# Mutating a minibinder against a VWFA domain protein

The target is a VWFA domain-containing protein from Gammaproteobacteria, and the sequence shown may be just one domain of it. Its binding site combines helices, a short stretch of strand and a loop near the N-terminus. The binder is a 70-residue protein with three helices.

Target sequence: MKLKKYGLPTLCLAASVLSFGASAIERNDIPSCYDYADVSEFKLGHAERELFVIVDKTINLDTNLKKSVHQQMQRFNQAGDKITIITFSALAKGAYTDVVFSGTFESALGKKSRDNMNRMKLHKLDQCLEQQKGAINAIHKALAASFPQEEINYPQTELVGTLMNLSDDLIKRSTSSRKIVLVVSDMLENSATISFYKKGSVYLPDANKALTIIDKAGFTGDFDGSEVYVIGAGYVEGAKRYSSQKSVNELENFWRAVFTTNNAKLVQFGKPSLLVAIQ

Starting binder: SDDFFDDDEDGDALFESYIEFYMEYLFKHKGVSLDELEAYMKDFASRYKGNEFLYNLIEDRAERFLERHR

This is the structural model for those sequences.
Amino acid sequence: MKLKKYGLPTLCLAASVLSFGASAIERNDIPSCYDYADVSEFKLGHAERELFVIVDKTINLDTNLKKSVHQQMQRFNQAGDKITIITFSALAKGAYTDVVFSGTFESALGKKSRDNMNRMKLHKLDQCLEQQKGAINAIHKALAASFPQEEINYPQTELVGTLMNLSDDLIKRSTSSRKIVLVVSDMLENSATISFYKKGSVYLPDANKALTIIDKAGFTGDFDGSEVYVIGAGYVEGAKRYSSQKSVNELENFWRAVFTTNNAKLVQFGKPSLLVAIQ
Amino acid sequence: SDDFFDDDEDGDALFESYIEFYMEYLFKHKGVSLDELEAYMKDFASRYKGNEFLYNLIEDRAERFLERHR
């Protein structure tokens, strides 16, 4: 449904319904310990909280900003946590998205279930759950590999449409109880619909005009009550710069309204860093 | 360094252990064939192509795993 509205490249999303291990939907890159111990009947069907890390590959952040993304992601290494890393880019032939990693750190059995479980299987399960914690290293390495290595000039970046499609296709469909979205991007739209650039400078003097254009274009989504954080706003590459502080403030006003309209709460708009860690 | 990249030998060993467990899980517990496992590990490695060392490490470990189970 939503793909018809925005013209997102369907290859990555359509491929998500294909073979085991390649699907973006129901992906599990961390082997289930409940499956491994042959006690799948005790497996929980959902994570307690999920971090969606959405990496904009059209901007090359500096080392300190990349490190701060890793630091926030590290906070989601506990039992019941799920991490999903998504990248998107607007290469010369169009934009597409990719789910780089998605995996759950499984919770231990509750006391009642433990008391009724076969002791050999329980031992195997507990050992697996302890080893499962090490997957955080693989997640950090996947994130590091996802960042661009150099400044890349893209002709267009359809950021609003991409985020709205991800909200409907991934975030809304997730069964996690609490959803947190970390968008790693300068948040600067540059598409046929609207551009936040004027004469090589970042220029957004009126958020209300930009919102009217987006509304008229029909970009809608559903973040399912997600808490949204942004790292990278206000960051500029090369010789680019913001034309004024008003443009920076209007950028935040614009995105706060976009997220609010689409069932999300913008908790912190990093300019470019978060001042308070994701809670 | 204790940043979250974990580039030292301990971090590499942890990553290798994870890769071995992932392949064992797919092959022995999900019952995928060796041909399917090879395809899965090529797809998995592609997610790390921004880091040539990690990409090659995954490909090498997959090749060794496949050879052990022929």

None of these binders has been made or tested, so every structure and outcome is a computed prediction.

At the start, the binder's first helix runs across the site, from target N137, A138 and K141 to target D29, P31 and Y36. Every mutation is in the binder. Each mutant is built from, and compared with, the parent sequence, meaning the best design so far.

## Mutant 1: F15I

Is F15I expected to increase the binder's affinity for the target?

Result: No; a large decrease is expected. In helix 1, F15 lies against target A138 and K141. With isoleucine, the model finds no reliable binding pose. A shorter, branched side chain probably cannot cover the surface that the flat ring does.

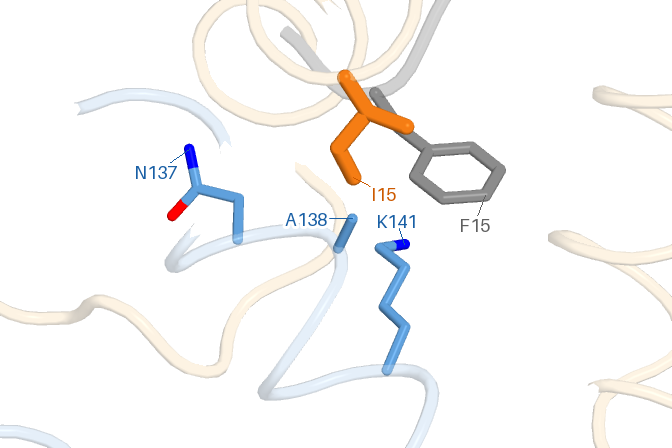
F15I beside target N137, A138 and K141, with the old side chain gray, the new one orange and target residues blue. The close-ups each come from a single predicted structure, whose polar contacts are dashed; the discussion ignores those that don't recur across predictions.

## Mutant 2: R47W

Would the binder bind better or worse after R47W?

Result: Much worse, by prediction. R47, in helix 2, rests against target R27 and V100 and forms a salt bridge with target D29. Tryptophan removes the like-charge pairing with R27, yet the complex becomes uncertain. Losing the salt bridge, or adding a rigid, bulky ring, may outweigh that relief.

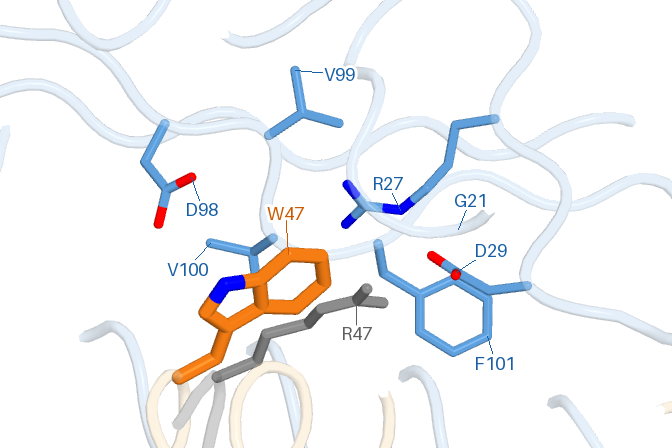
R47W laid onto the parent's pose, near target R27, D29 and V100.

## Mutant 3: Y25W+Y48W

Say whether Y25W+Y48W raises binding.

Result: It doesn't; predicted binding falls sharply, and no dependable pose remains. Y25, in helix 1, contacts target P31 and hydrogen-bonds to target D35. Y48, in helix 2, contacts target K141 and A142 and hydrogen-bonds to the backbone of target A138. Tryptophan is larger and lacks the hydroxyl, so either mutation could be responsible.

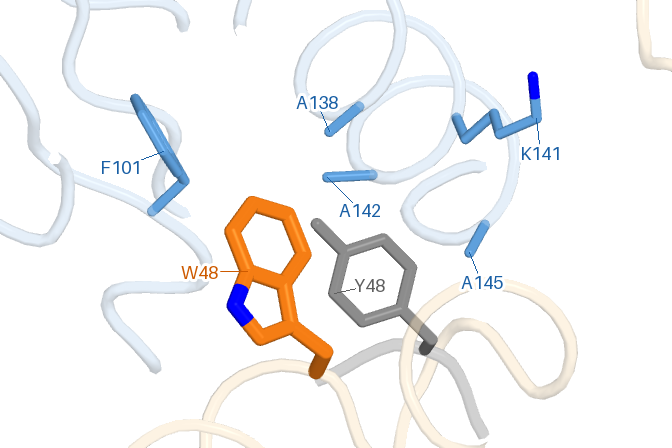
Y48W near target A138, K141 and A142.

## Mutant 4: D7I+Y48E

Would you expect D7I+Y48E to help this binder engage the target?

Result: No, it is predicted to hinder engagement severely, leaving the binder's placement unclear. D7, in the N-terminal loop, only grazes target K141. Glutamate at 48 might pair with that lysine, but it gives up the ring that covers target K141 and A142. That is a plausible cause, although D7I may contribute.

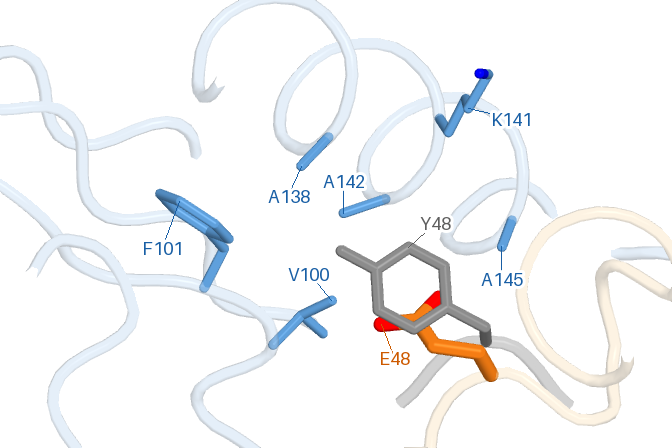
Y48E near target A138, K141 and A142.

## Mutant 5: F4Y+L14I

Is F4Y+L14I expected to increase affinity?

Result: No; a steep drop is expected. In the N-terminal loop, F4 contacts target H70, Q71, Q74 and H140, whereas Y4 sits against target T63 and K66. In helix 1, I14 keeps leucine's contact with target N137 and adds G134.

The binder shifts: its Y18 gains target P31 and its Y25 gains target Y36. However, Y18 leaves target F101, and binder D6 loses a backbone hydrogen bond to target K141. The rearrangement may be costly, but neither mutation can be singled out.

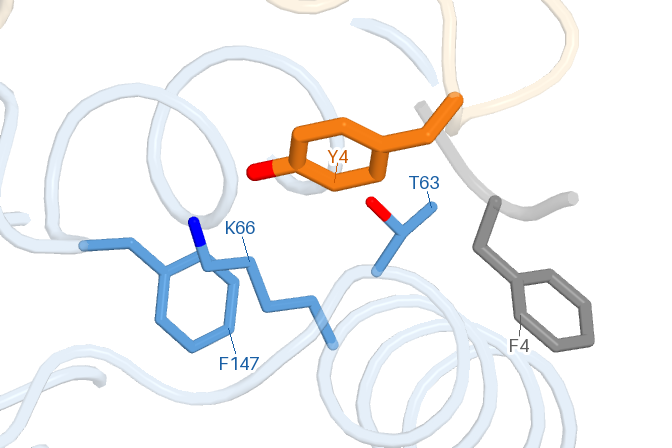
F4Y near target T63 and K66, with the parent laid onto the new pose.

## Mutant 6: F21L

Does F21L make the binder bind better or worse?

Result: Far worse, the prediction says. F21 reaches from helix 1 to target P31, Y36 and C128, and the leucine version has no convincing pose. Leucine is still hydrophobic, so the patch seems to need the ring's size or flat shape too.

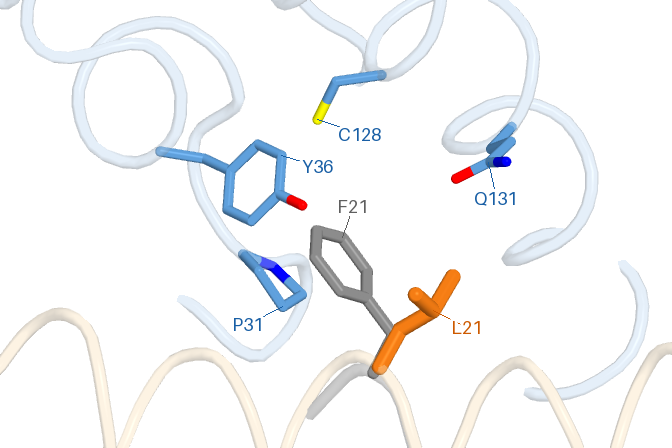
F21L laid onto the parent's pose, among target P31, Y36 and C128.

## Mutant 7: Y18N

Say whether Y18N raises binding.

Result: It doesn't; it greatly lowers predicted binding. Y18, midway along helix 1, nestles against target F101, A135 and A138 and hydrogen-bonds to the backbone of target D29. With asparagine, the binder cannot be placed reliably. The small amide is probably too short and polar to do both jobs.

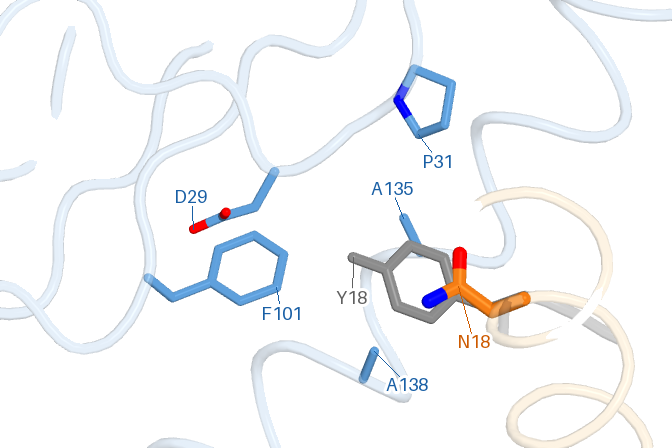
Y18N laid onto the parent's pose, among target D29, F101, A135 and A138.

## Mutant 8: F15M+N51T

Would you expect F15M+N51T to help engagement?

Result: No, it should hinder engagement badly, and the model yields no trustworthy complex. Methionine replaces the ring over target A138 and K141 with a flexible chain. N51, in the loop after helix 2, only brushes target A145. The effects are not separated, but the outcome agrees with F15I in suggesting that position 15 needs its ring.

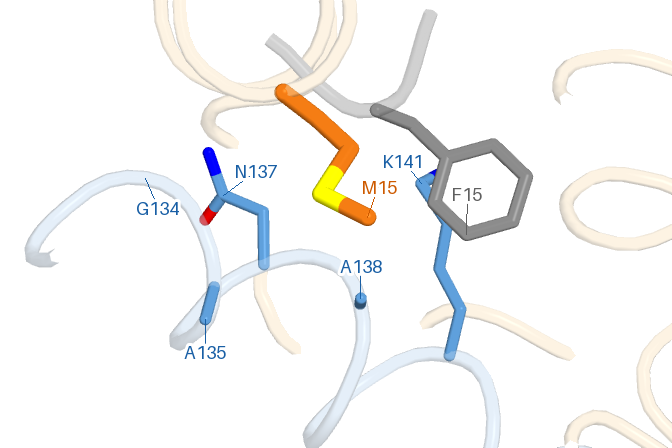
F15M near target A138 and K141.

## Mutant 9: F21H+L54F

Is higher affinity expected from F21H+L54F?

Result: No; much lower affinity is expected, with no well-defined pose. Histidine brings a smaller, polar ring to the largely nonpolar patch of target P31, Y36 and C128. In helix 3, phenylalanine adds bulk where L54 already meets target K141. Either could do the damage.

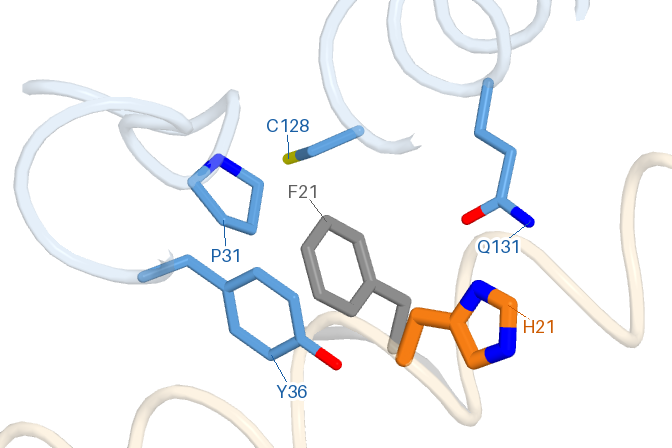
F21H laid onto the parent's pose, among target P31, Y36 and C128.

## Mutant 10: L14E

Would the binder bind better or worse after L14E?

Result: Better, according to the model. L14 contacts target N137; E14 contacts both N137 and G134, and binder G11 gains a backbone hydrogen bond to N137. A carboxylate plausibly suits this polar neighbor better than leucine does. Reaching G134 is unlikely to be the whole reason, since I14 does so in mutant 5. L14E joins the parent sequence.

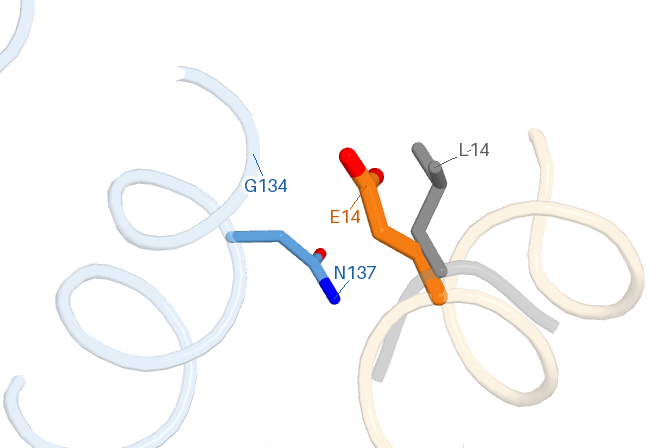
L14E beside target G134 and N137.

## Mutant 11: F5Y+N51V

Say whether F5Y+N51V raises binding.

Result: It does, in the prediction. In the current parent, loop residue F5 lies on target H140; Y5 lies on target A144 instead. V51 turns asparagine's glancing contact with target A145 into real packing, a natural match of small nonpolar groups.

Elsewhere, binder Y25 gains target Y36 and binder H29 hydrogen-bonds to the backbone of target D35. The G11 hydrogen bond is lost, as is a salt bridge between binder K30 and target D35. The credit cannot be divided, and both mutations are carried forward.

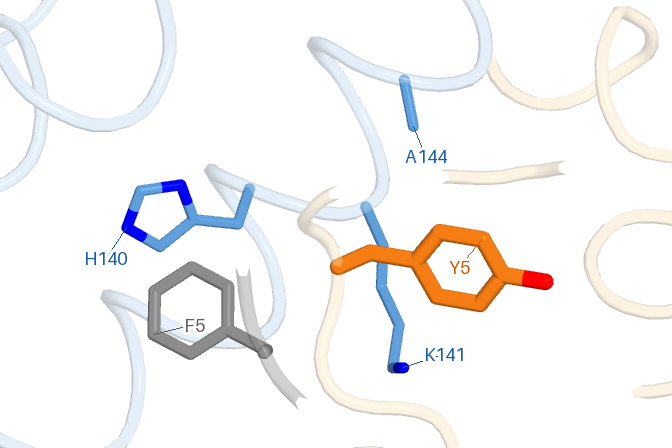
F5Y near target H140, K141 and A144, with the parent laid onto the new pose.

## Mutant 12: L54A

Would you expect L54A to help this binder engage the target?

Result: Yes, it is predicted to help. L54 presses against target K141, whereas A54 scarcely reaches it. The binder shifts, bringing its F53 onto K141 and its V51 onto target A144, while its H29 leaves target D35. Removing bulk may let this end of the binder settle against the target helix. L54A is added to the parent sequence.

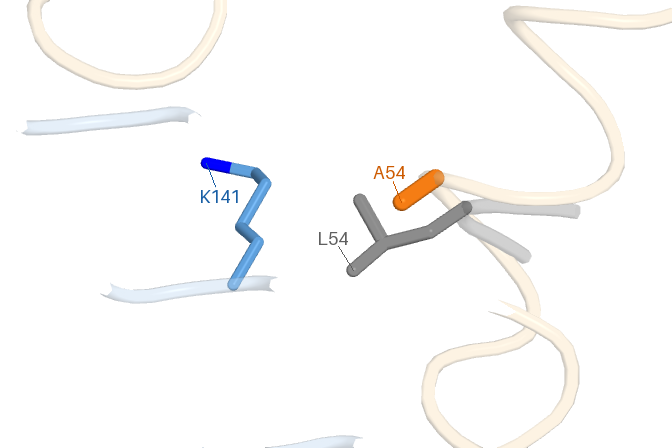
L54A beside target K141.

## Mutant 13: D7F+A54S

Is D7F+A54S expected to increase affinity?

Result: No; little change is expected. D7 has no stable contact in this parent, while F7 lies across target H140, K141 and A144. S54, like alanine, only skims K141. Binder H29 regains target D35, but binder F53 leaves K141, so gains and losses may cancel. The parent is unchanged.

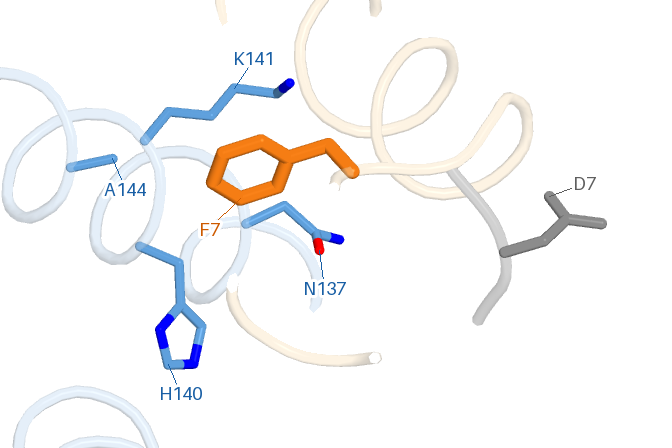
D7F near target H140, K141 and A144, with the parent laid onto the new pose.

## Mutant 14: Y22F+A39Y

Would binding be better or worse after Y22F+A39Y?

Result: Neither; it is predicted to be similar. In helix 1, F22 keeps tyrosine's packing on target D29 and P31 but loses its hydrogen bond to D29. In helix 2, A39 has no lasting contact, while Y39 reaches target V17 and binder Y40 gains target L18. The hydroxyl at 22 may be dispensable, or the new contacts may offset its loss. Neither mutation is kept.

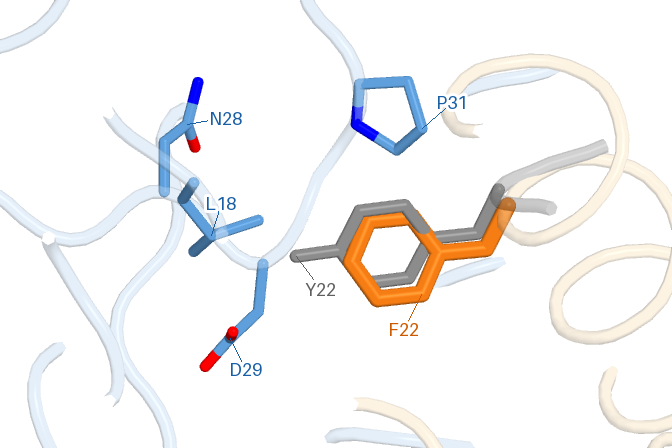
Y22F near target N28, D29 and P31.

## Mutant 15: Y40W

Say whether Y40W raises binding.

Result: It doesn't; predicted binding is about flat. Y40, in helix 2, makes only marginal contact with target D29, and W40 finds no consistent partner. The larger ring apparently has little to grip here, and the parent stays.

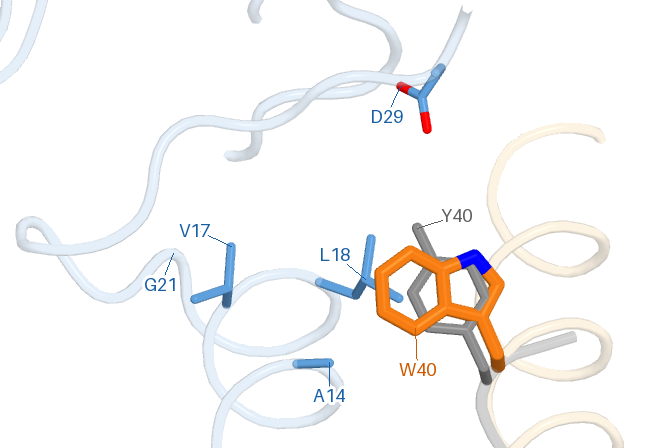
Y40W with target V17, L18 and D29.

## Mutant 16: Y48Q

Would you expect Y48Q to help engagement?

Result: No, it is predicted to hinder engagement strongly. Q48 still contacts target A142, but loses target K141 and the hydrogen bond to the backbone of target A138. The binder shifts: its Y18 leaves target F101 and A135, and its F44 moves from target D29 to F101.

This mutant isolates position 48. Consistent with the tryptophan and glutamate versions, it suggests that tyrosine's combination of ring and hydroxyl helps seat the whole binder.

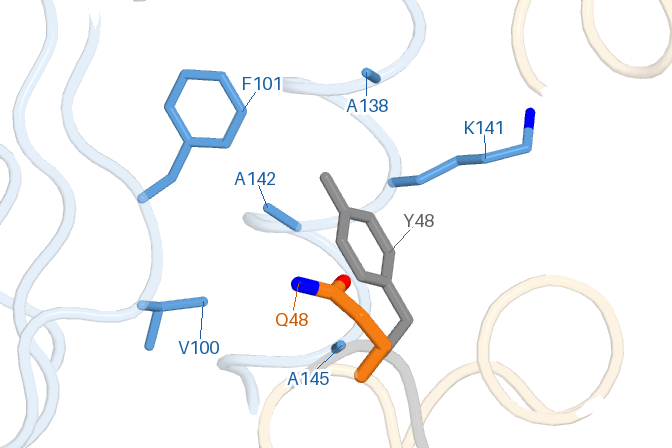
Y48Q near target A138, K141 and A142.

## Mutant 17: D10E

Is D10E expected to increase the binder's affinity?

Result: No; essentially no change is expected. At the start of helix 1, neither side chain holds a contact with the target, and the charge is the same. Binder H29 regains target D35 without evident benefit, so the parent stands.

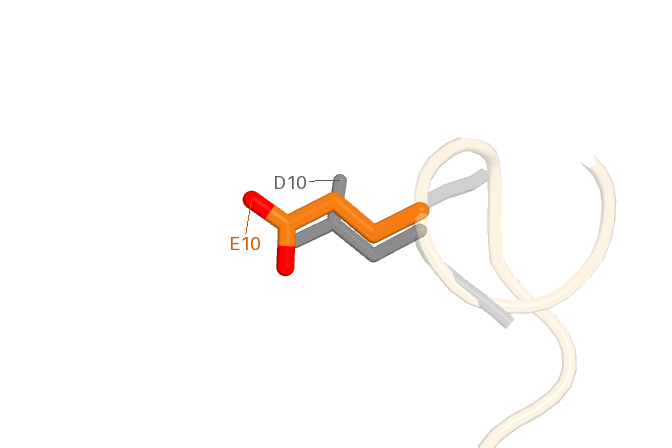
D10E, with no target residue close enough to be drawn.

## What this target wants from a binder

The best design carries F5Y+L14E+N51V+L54A. It is predicted to bind far better than the starting binder, and its interface is modelled with confidence.

Final binder: SDDFYDDDEDGDAEFESYIEFYMEYLFKHKGVSLDELEAYMKDFASRYKGVEFAYNLIEDRAERFLERHR

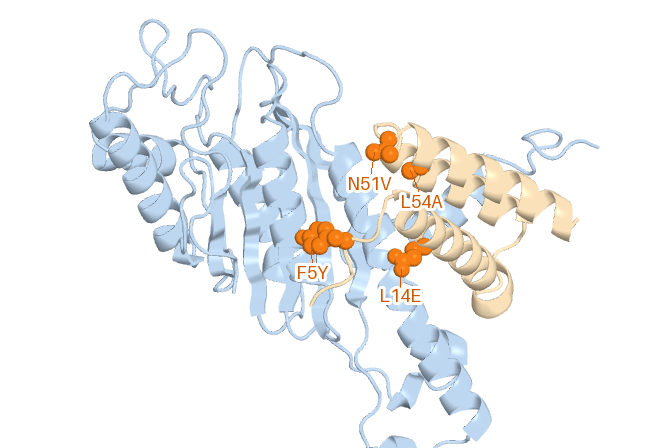
The final complex, with the target pale blue, the binder pale orange and the side chains that differ from the start as orange spheres.

The predictions favor keeping an aromatic core. Binder F15 covers target A138 and K141, and binder F21 fills the patch at target P31, Y36 and C128. Binder Y18 and Y48 each combine ring packing with a hydrogen bond to the target backbone, at D29 and A138 respectively. Binder R47, against target V100, also seems worth keeping despite the nearby target R27. Binder Y22 and Y25 add packing around target P31, though they are changed only in pairs, so their individual importance is less certain.

Around that core, the predictions favor glutamate at binder position 14, which hydrogen-bonds to target N137 in the final model, and a small side chain at 54. Valine at 51 fits against target A144 and A145, although its benefit appears only together with F5Y.

They argue against trading the core rings for aliphatic or small polar side chains, and against tryptophan at 47. Extra bulk or length at the binder's periphery, as at positions 40 and 10, brings no predicted gain.